# Fitting a nanobody to a Vibrio DUF2623 protein

The surface this nanobody covers is formed mainly by two helical stretches of a DUF2623 family protein from Vibrio. One offers basic side chains and a tyrosine, while the other offers acids, asparagines and a tryptophan. All the structures and binding outcomes here come from computation, and none has been measured.

Target sequence, possibly one domain of the full protein: MDDAQFELGKKDGYSAGTLVSGLAMSEKPQSYAVGYIAGYASYVASMEHGIKRAAYESGKLAFRYRVPRDIIKAIVLDDILKTTDNATYEWFENGVEAELEDFDKD

Starting nanobody: QVQLQESGGGLVQPGGSLRLSCAASGLISSINIMSWYRQAPGKERELVATTTSIRTSTQYADSVKGRFTISRDNAKNTVSLQMNSLKPEDTAVYYCNLDAKIGYSFPEYWGQGTQVTVSS

Residues are numbered sequentially along each chain, without an antibody numbering scheme. In the starting model, the nanobody's CDR3 loop meets target K52, R53, Y56 and W91. CDR1 also rests on W91, and CDR2 runs along target E90, N94 and E97. Every change is made in the nanobody, and each variant is compared with the incumbent, the best design up to that point.

## CDR3 and the surface around W91

D99E+Y104Q+F106G gives a large predicted loss. In the incumbent, D99 forms a salt bridge with target K52 and a hydrogen bond to W91, Y104 lies against R53, and F106 nestles among K52, R53, Y56 and W91. The variant has no reliable pose, so its contacts cannot be read. Glycine removes a ring that touches both helices, a plausible cause, although the other changes may contribute.

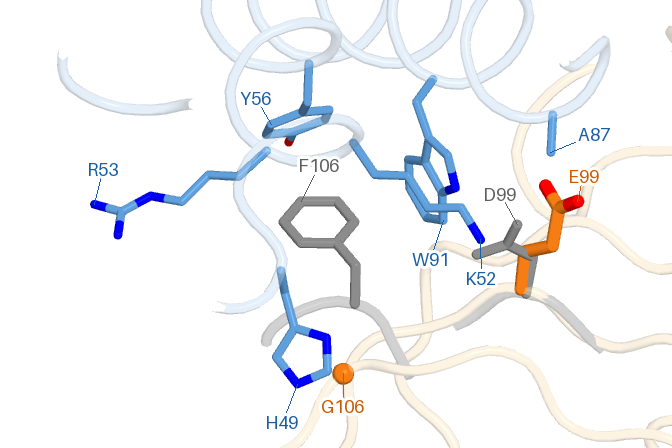
F106G and D99E, laid onto the earlier design's pose near target K52, R53, Y56 and W91, with old side chains gray, new ones orange and target residues blue. The close-ups each come from a single predicted structure, whose polar contacts are dashed; the text goes by what most predictions agree on, which may be fewer bonds.

F106L+E108R is much less likely to bind, by the model, which cannot place it with confidence. Leucine is hydrophobic but lacks the flat face that F106 offers to target Y56 and W91. Arginine puts a positive charge where E108 just reached target K52, itself positive. Either change could be responsible.

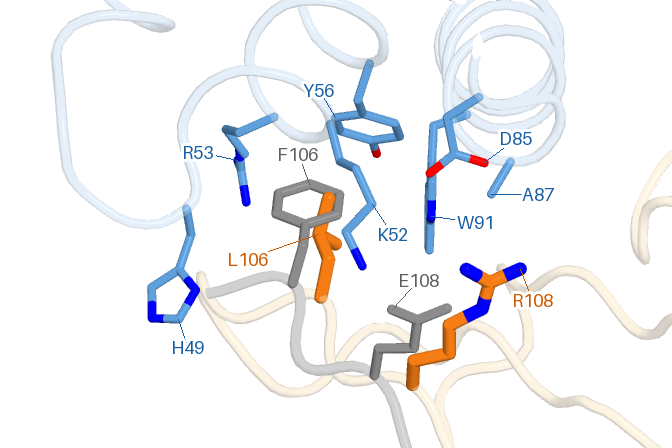
F106L and E108R, with target K52, R53, Y56, D85 and W91.

N32K+Y104H is far inferior by the score and also lacks a dependable pose. N32 in CDR1 only grazed target W91 and N94, while Y104 rested on R53. A lysine may be awkward beside the tryptophan, and histidine covers less surface than tyrosine, but neither idea is tested separately. The starting design remains the incumbent.

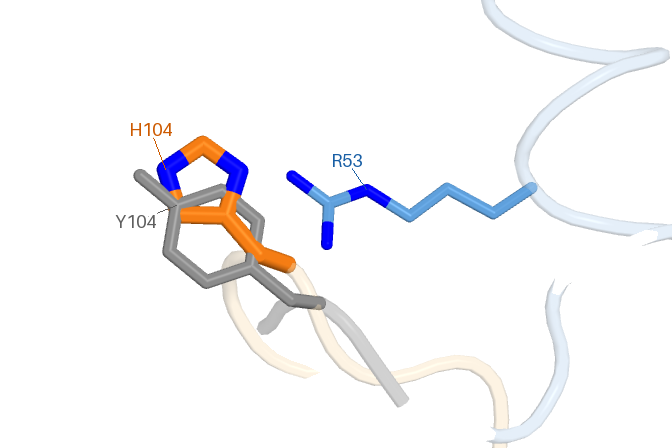
Y104H beside target R53.

## CDR2 and the polar side chains of the helices

T52N+R55H+Y104D brings a predicted gain and becomes the incumbent. T52 made only slight contact with target E90 and N94, whereas N52 hydrogen-bonds to both, as an amide that can donate and accept is well equipped to do. D104 stays against target R53 and adds a salt bridge. H55 gives up the arginine's packing on target E97 and merely brushes E90, E93 and N94. The new polar bonds probably outweigh that sacrifice, though no single change can be credited.

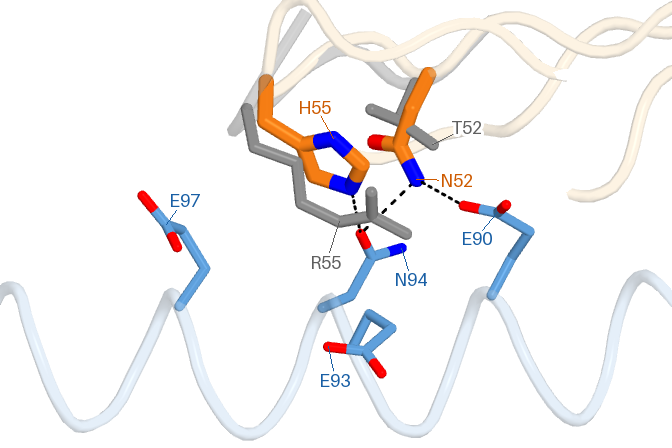
R55H and T52N, with target E90, E93, N94 and E97.

With Q59H+F106D, the result is a predicted loss. Q59 hydrogen-bonded to target E90, but H59 bonds to and packs against N86. D106 holds no steady contact, despite the basic residues that surrounded the phenylalanine. The pose shifts: binder I31 reaches target Y56 and the backbone of N32 bonds to N94, while N52 loses both hydrogen bonds and I54 leaves N94. A negative charge appears to be a poor substitute for the ring at 106.

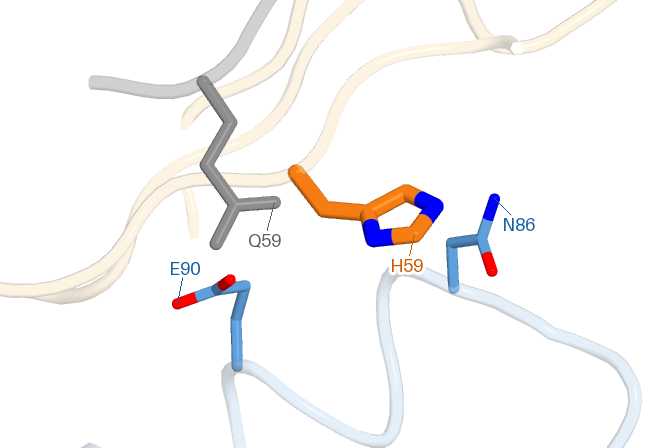
Q59H, with target N86 and E90.

## Side chains facing W91 and N94

I54V+F106Y is about level with the incumbent by the score and is not carried forward. V54 covers target N94 and E97 as isoleucine did. Y106 keeps the contacts with K52, R53 and W91, exchanging Y56 for H49. Both changes preserve the character of the side chain, which may be why so little differs.

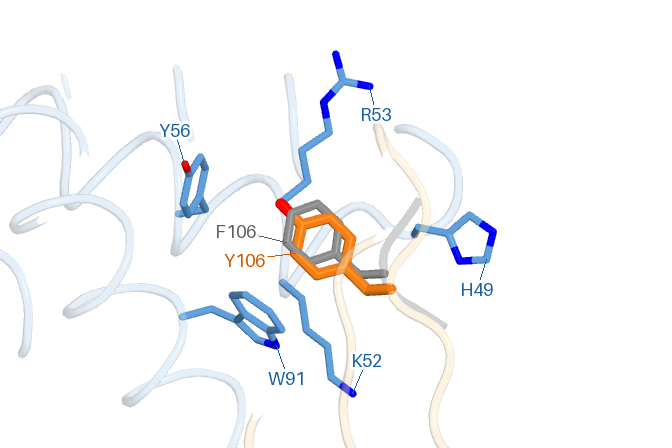
F106Y among target H49, K52, R53, Y56 and W91.

D99W+F106Y produces a large predicted loss, with no trustworthy pose. Since Y106 was tolerated in the previous variant, suspicion falls on W99. The aspartate sat against target K52 and W91 and made polar bonds to both. A bulky indole probably does not fit that space.

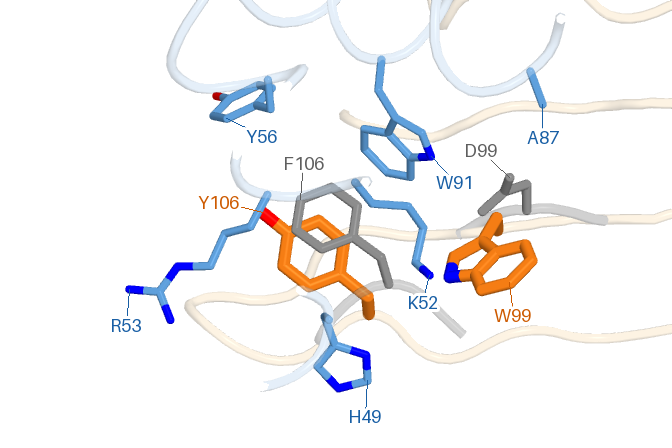
F106Y and D99W, with target K52, R53, Y56, A87 and W91.

By the model, I33E+T50H+N52W is far less likely to bind, and its placement is uncertain. I33 packed against target E90 and W91, so glutamate there would trade a hydrophobic contact for a charge next to another acid. W52 cannot reproduce the amide's bonds to E90 and N94, and H50 adds bulk where threonine just touched target N86. Any of these could contribute.

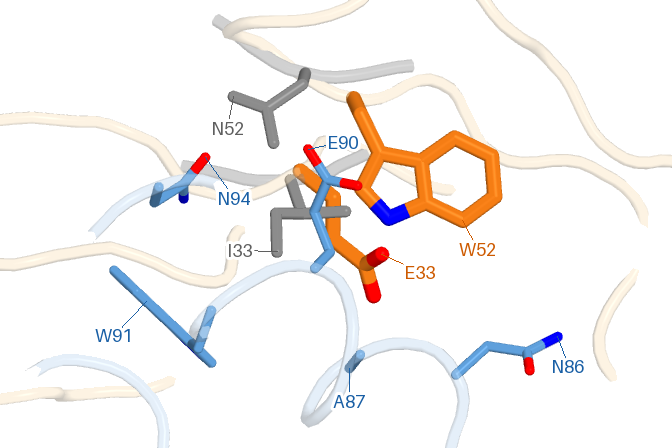
N52W and I33E, with target N86, A87, E90, W91 and N94.

I54V+D99S is superior by the score and takes over as the incumbent. V54 again lies on target N94 and E97. S99 keeps the hydrogen bond and packing with W91 but drops the salt bridge to K52. Elsewhere, binder Y37 gains a hydrogen bond to target D85, E108 comes close to that same acid, and Q59 loses its bond to E90. The contacts do not clearly explain the gain. Given the failures with glutamate and tryptophan, position 99 may prefer a short polar group, charged or not.

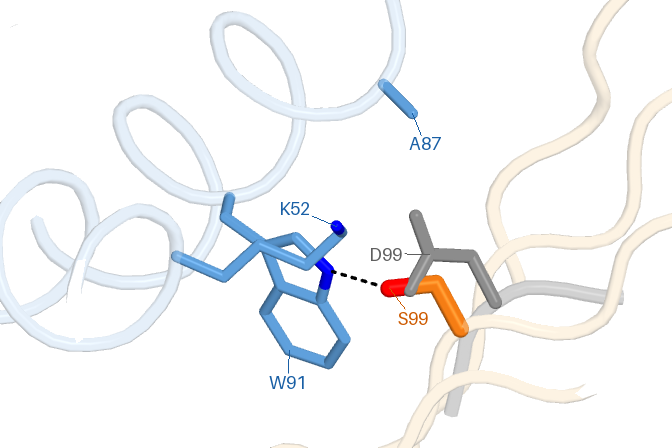
D99S, with target K52, A87 and W91.

T56G+A100I yields a predicted gain, and both changes are kept. Binder position 56 has no steady target contact before or after, and position 100 only skims W91 with either side chain. The differences lie elsewhere. H55 now packs on and hydrogen-bonds to target E97, and Q59 regains E90, while the Y37 bond to D85 and the packing of I33 on A87 and S99 on W91 disappear. Glycine may let CDR2 settle differently, or isoleucine may brace CDR3, but any such effect is indirect.

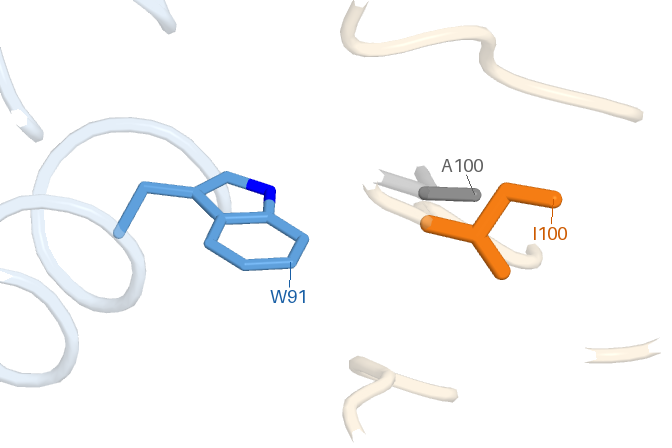
A100I near target W91.

## The Y56–W91 patch and the E90–N94 face

V54A+F106P is far inferior by the score, and no convincing pose emerges. Alanine shortens the side chain that covered target N94 and E97. Proline removes the aromatic ring from the cluster of K52, R53, Y56 and W91 and also constrains the CDR3 backbone. The outcome fits a need for that ring, although both changes reduce the surface available for packing.

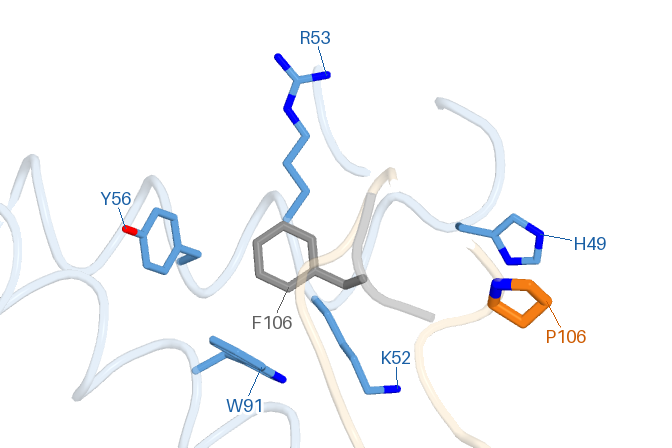
F106P, laid onto the earlier design's pose among target H49, K52, R53, Y56 and W91.

For I100L+K101Y, the predicted loss is large and the pose unresolved. I100 hardly touched target W91, but K101 lay against both Y56 and W91. Lysine suits aromatic faces because its flexible hydrocarbon chain can follow them and its positive tip can interact with the rings. A rigid tyrosine may not fit the same way, though leucine could also alter the loop.

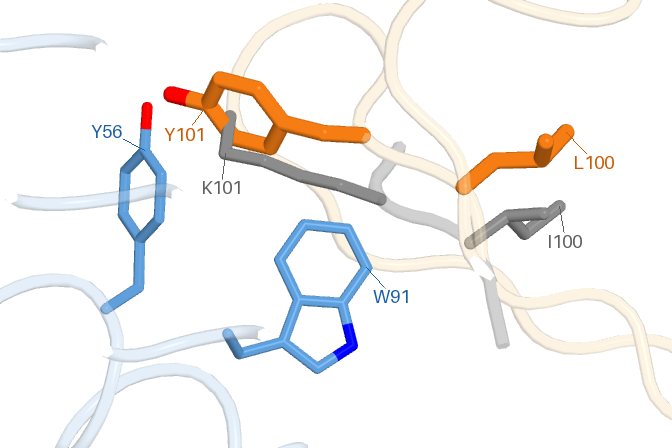
K101Y and I100L, with target Y56 and W91.

T50Y+N52R+F106D is much less likely to bind, by the model, and cannot be positioned reliably. In this incumbent, T50 packs on and hydrogen-bonds to target N86, and N52 links E90 with N94. Both give way to much larger side chains, while the ring at 106 is again removed. Arginine might seem a natural partner for E90, but any attraction fails to rescue this combination.

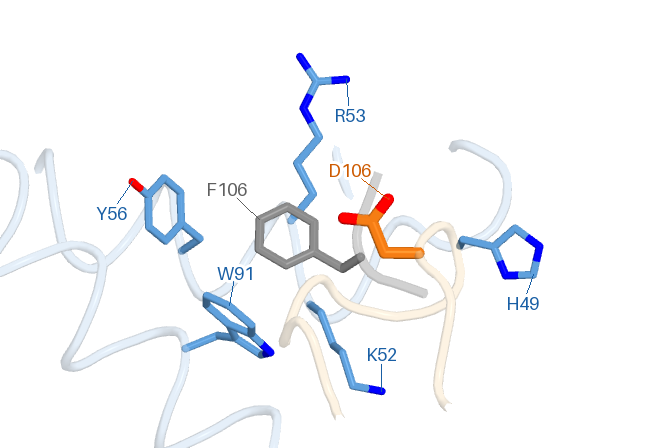
F106D, laid onto the earlier design's pose among target H49, K52, R53, Y56 and W91.

I100F+K101N leads to a large predicted loss, without a credible pose. Asparagine has neither the reach nor the charge of the lysine that spanned target Y56 and W91. Phenylalanine enlarges a position that scarcely met the target and might disturb CDR3, so the blame cannot be divided.

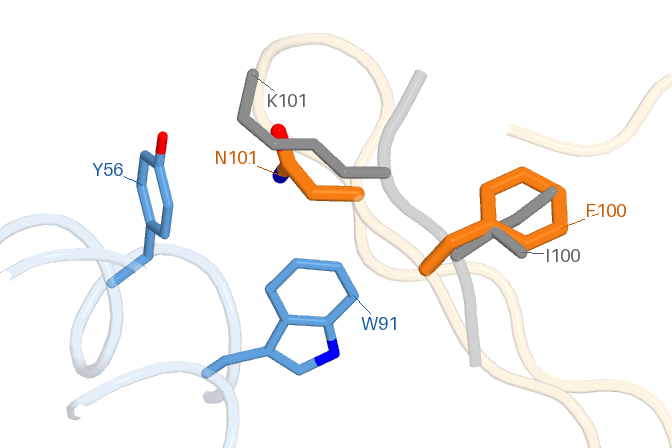
K101N and I100F, laid onto the earlier design's pose near target Y56 and W91.

N52S+V54I+E108D is much inferior by the score. S52 keeps the hydrogen bond to target N94 but loses the one to E90. I54 packs on N94 and E97 as valine did, and D108 retains the salt bridge that E108 makes with K52 in the incumbent, without the close approach to D85. Binder S57 also gains a bond to E90, S99 gains one to K52, and I31 packs on N94. Losing the link between E90 and N94 may matter, but these contacts do not account for so large a drop.

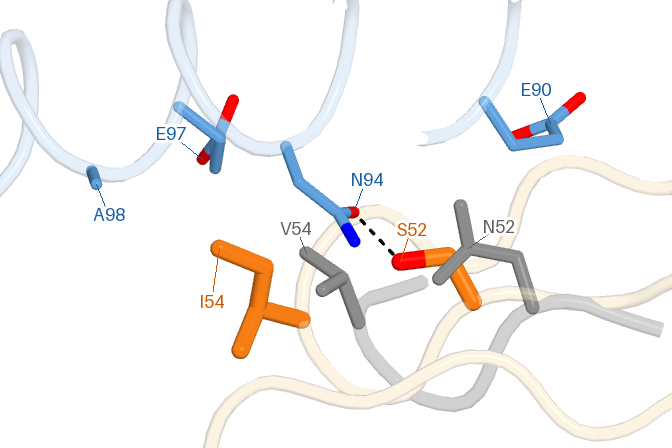
V54I and N52S, with target E90, N94, E97 and A98.

S35H+K101F gives a large predicted loss, and the model settles on no pose. S35 lightly touched target N86, and histidine may be too large there. F101 replaces the lysine against target Y56 and W91. Every replacement of K101 has now fared badly, which suggests that it matters, although each came with a second change.

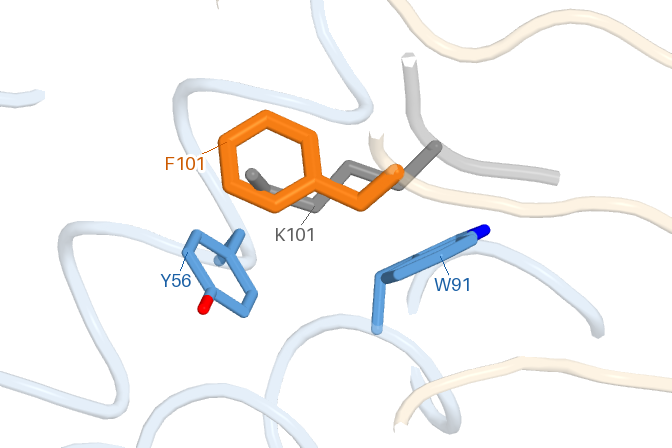
K101F, with target Y56 and W91.

## What the target asks of a binder

The best design carries T52N+I54V+R55H+T56G+D99S+A100I+Y104D. It represents a large predicted gain over the start, with a modelled interface of moderate confidence.

Final nanobody: QVQLQESGGGLVQPGGSLRLSCAASGLISSINIMSWYRQAPGKERELVATTNSVHGSTQYADSVKGRFTISRDNAKNTVSLQMNSLKPEDTAVYYCNLSIKIGDSFPEYWGQGTQVTVSS

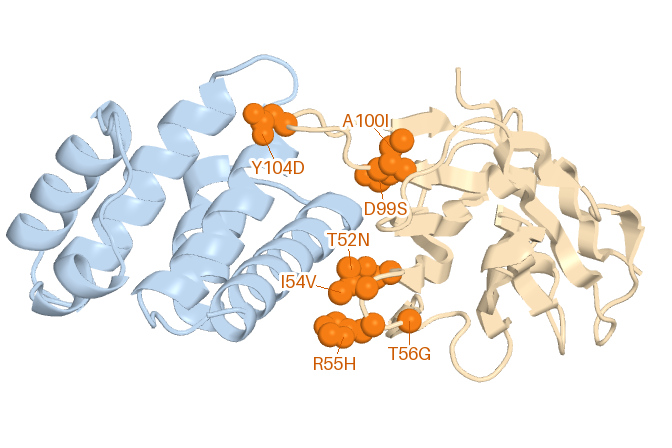
The final complex, with the target pale blue, the binder pale orange and the side chains that differ from the start as orange spheres.

The predictions favor a binder built around target W91 and Y56. They point to an aromatic ring at binder 106, phenylalanine or tyrosine, and to lysine at 101. The isoleucines at 31 and 33 pack on W91, and a short polar side chain at 99 hydrogen-bonds to it. Acids at 104 and 108 pair with target R53 and K52, respectively.

Along the other face, the favored design uses asparagine at binder 52 to link target E90 and N94, with valine at 54 covering N94 and E97. H55, Q59 and T50 supply hydrogen bonds to E97, E90 and N86, respectively. G56 and I100 belong to this design but contribute little directly.

The predictions argue against removing the ring at 106, replacing K101 or N52, putting an acid at 33, or adding bulk at 35, 50 or 99. Because every variant combined changes, these warnings are inferences, strongest where several variants agree.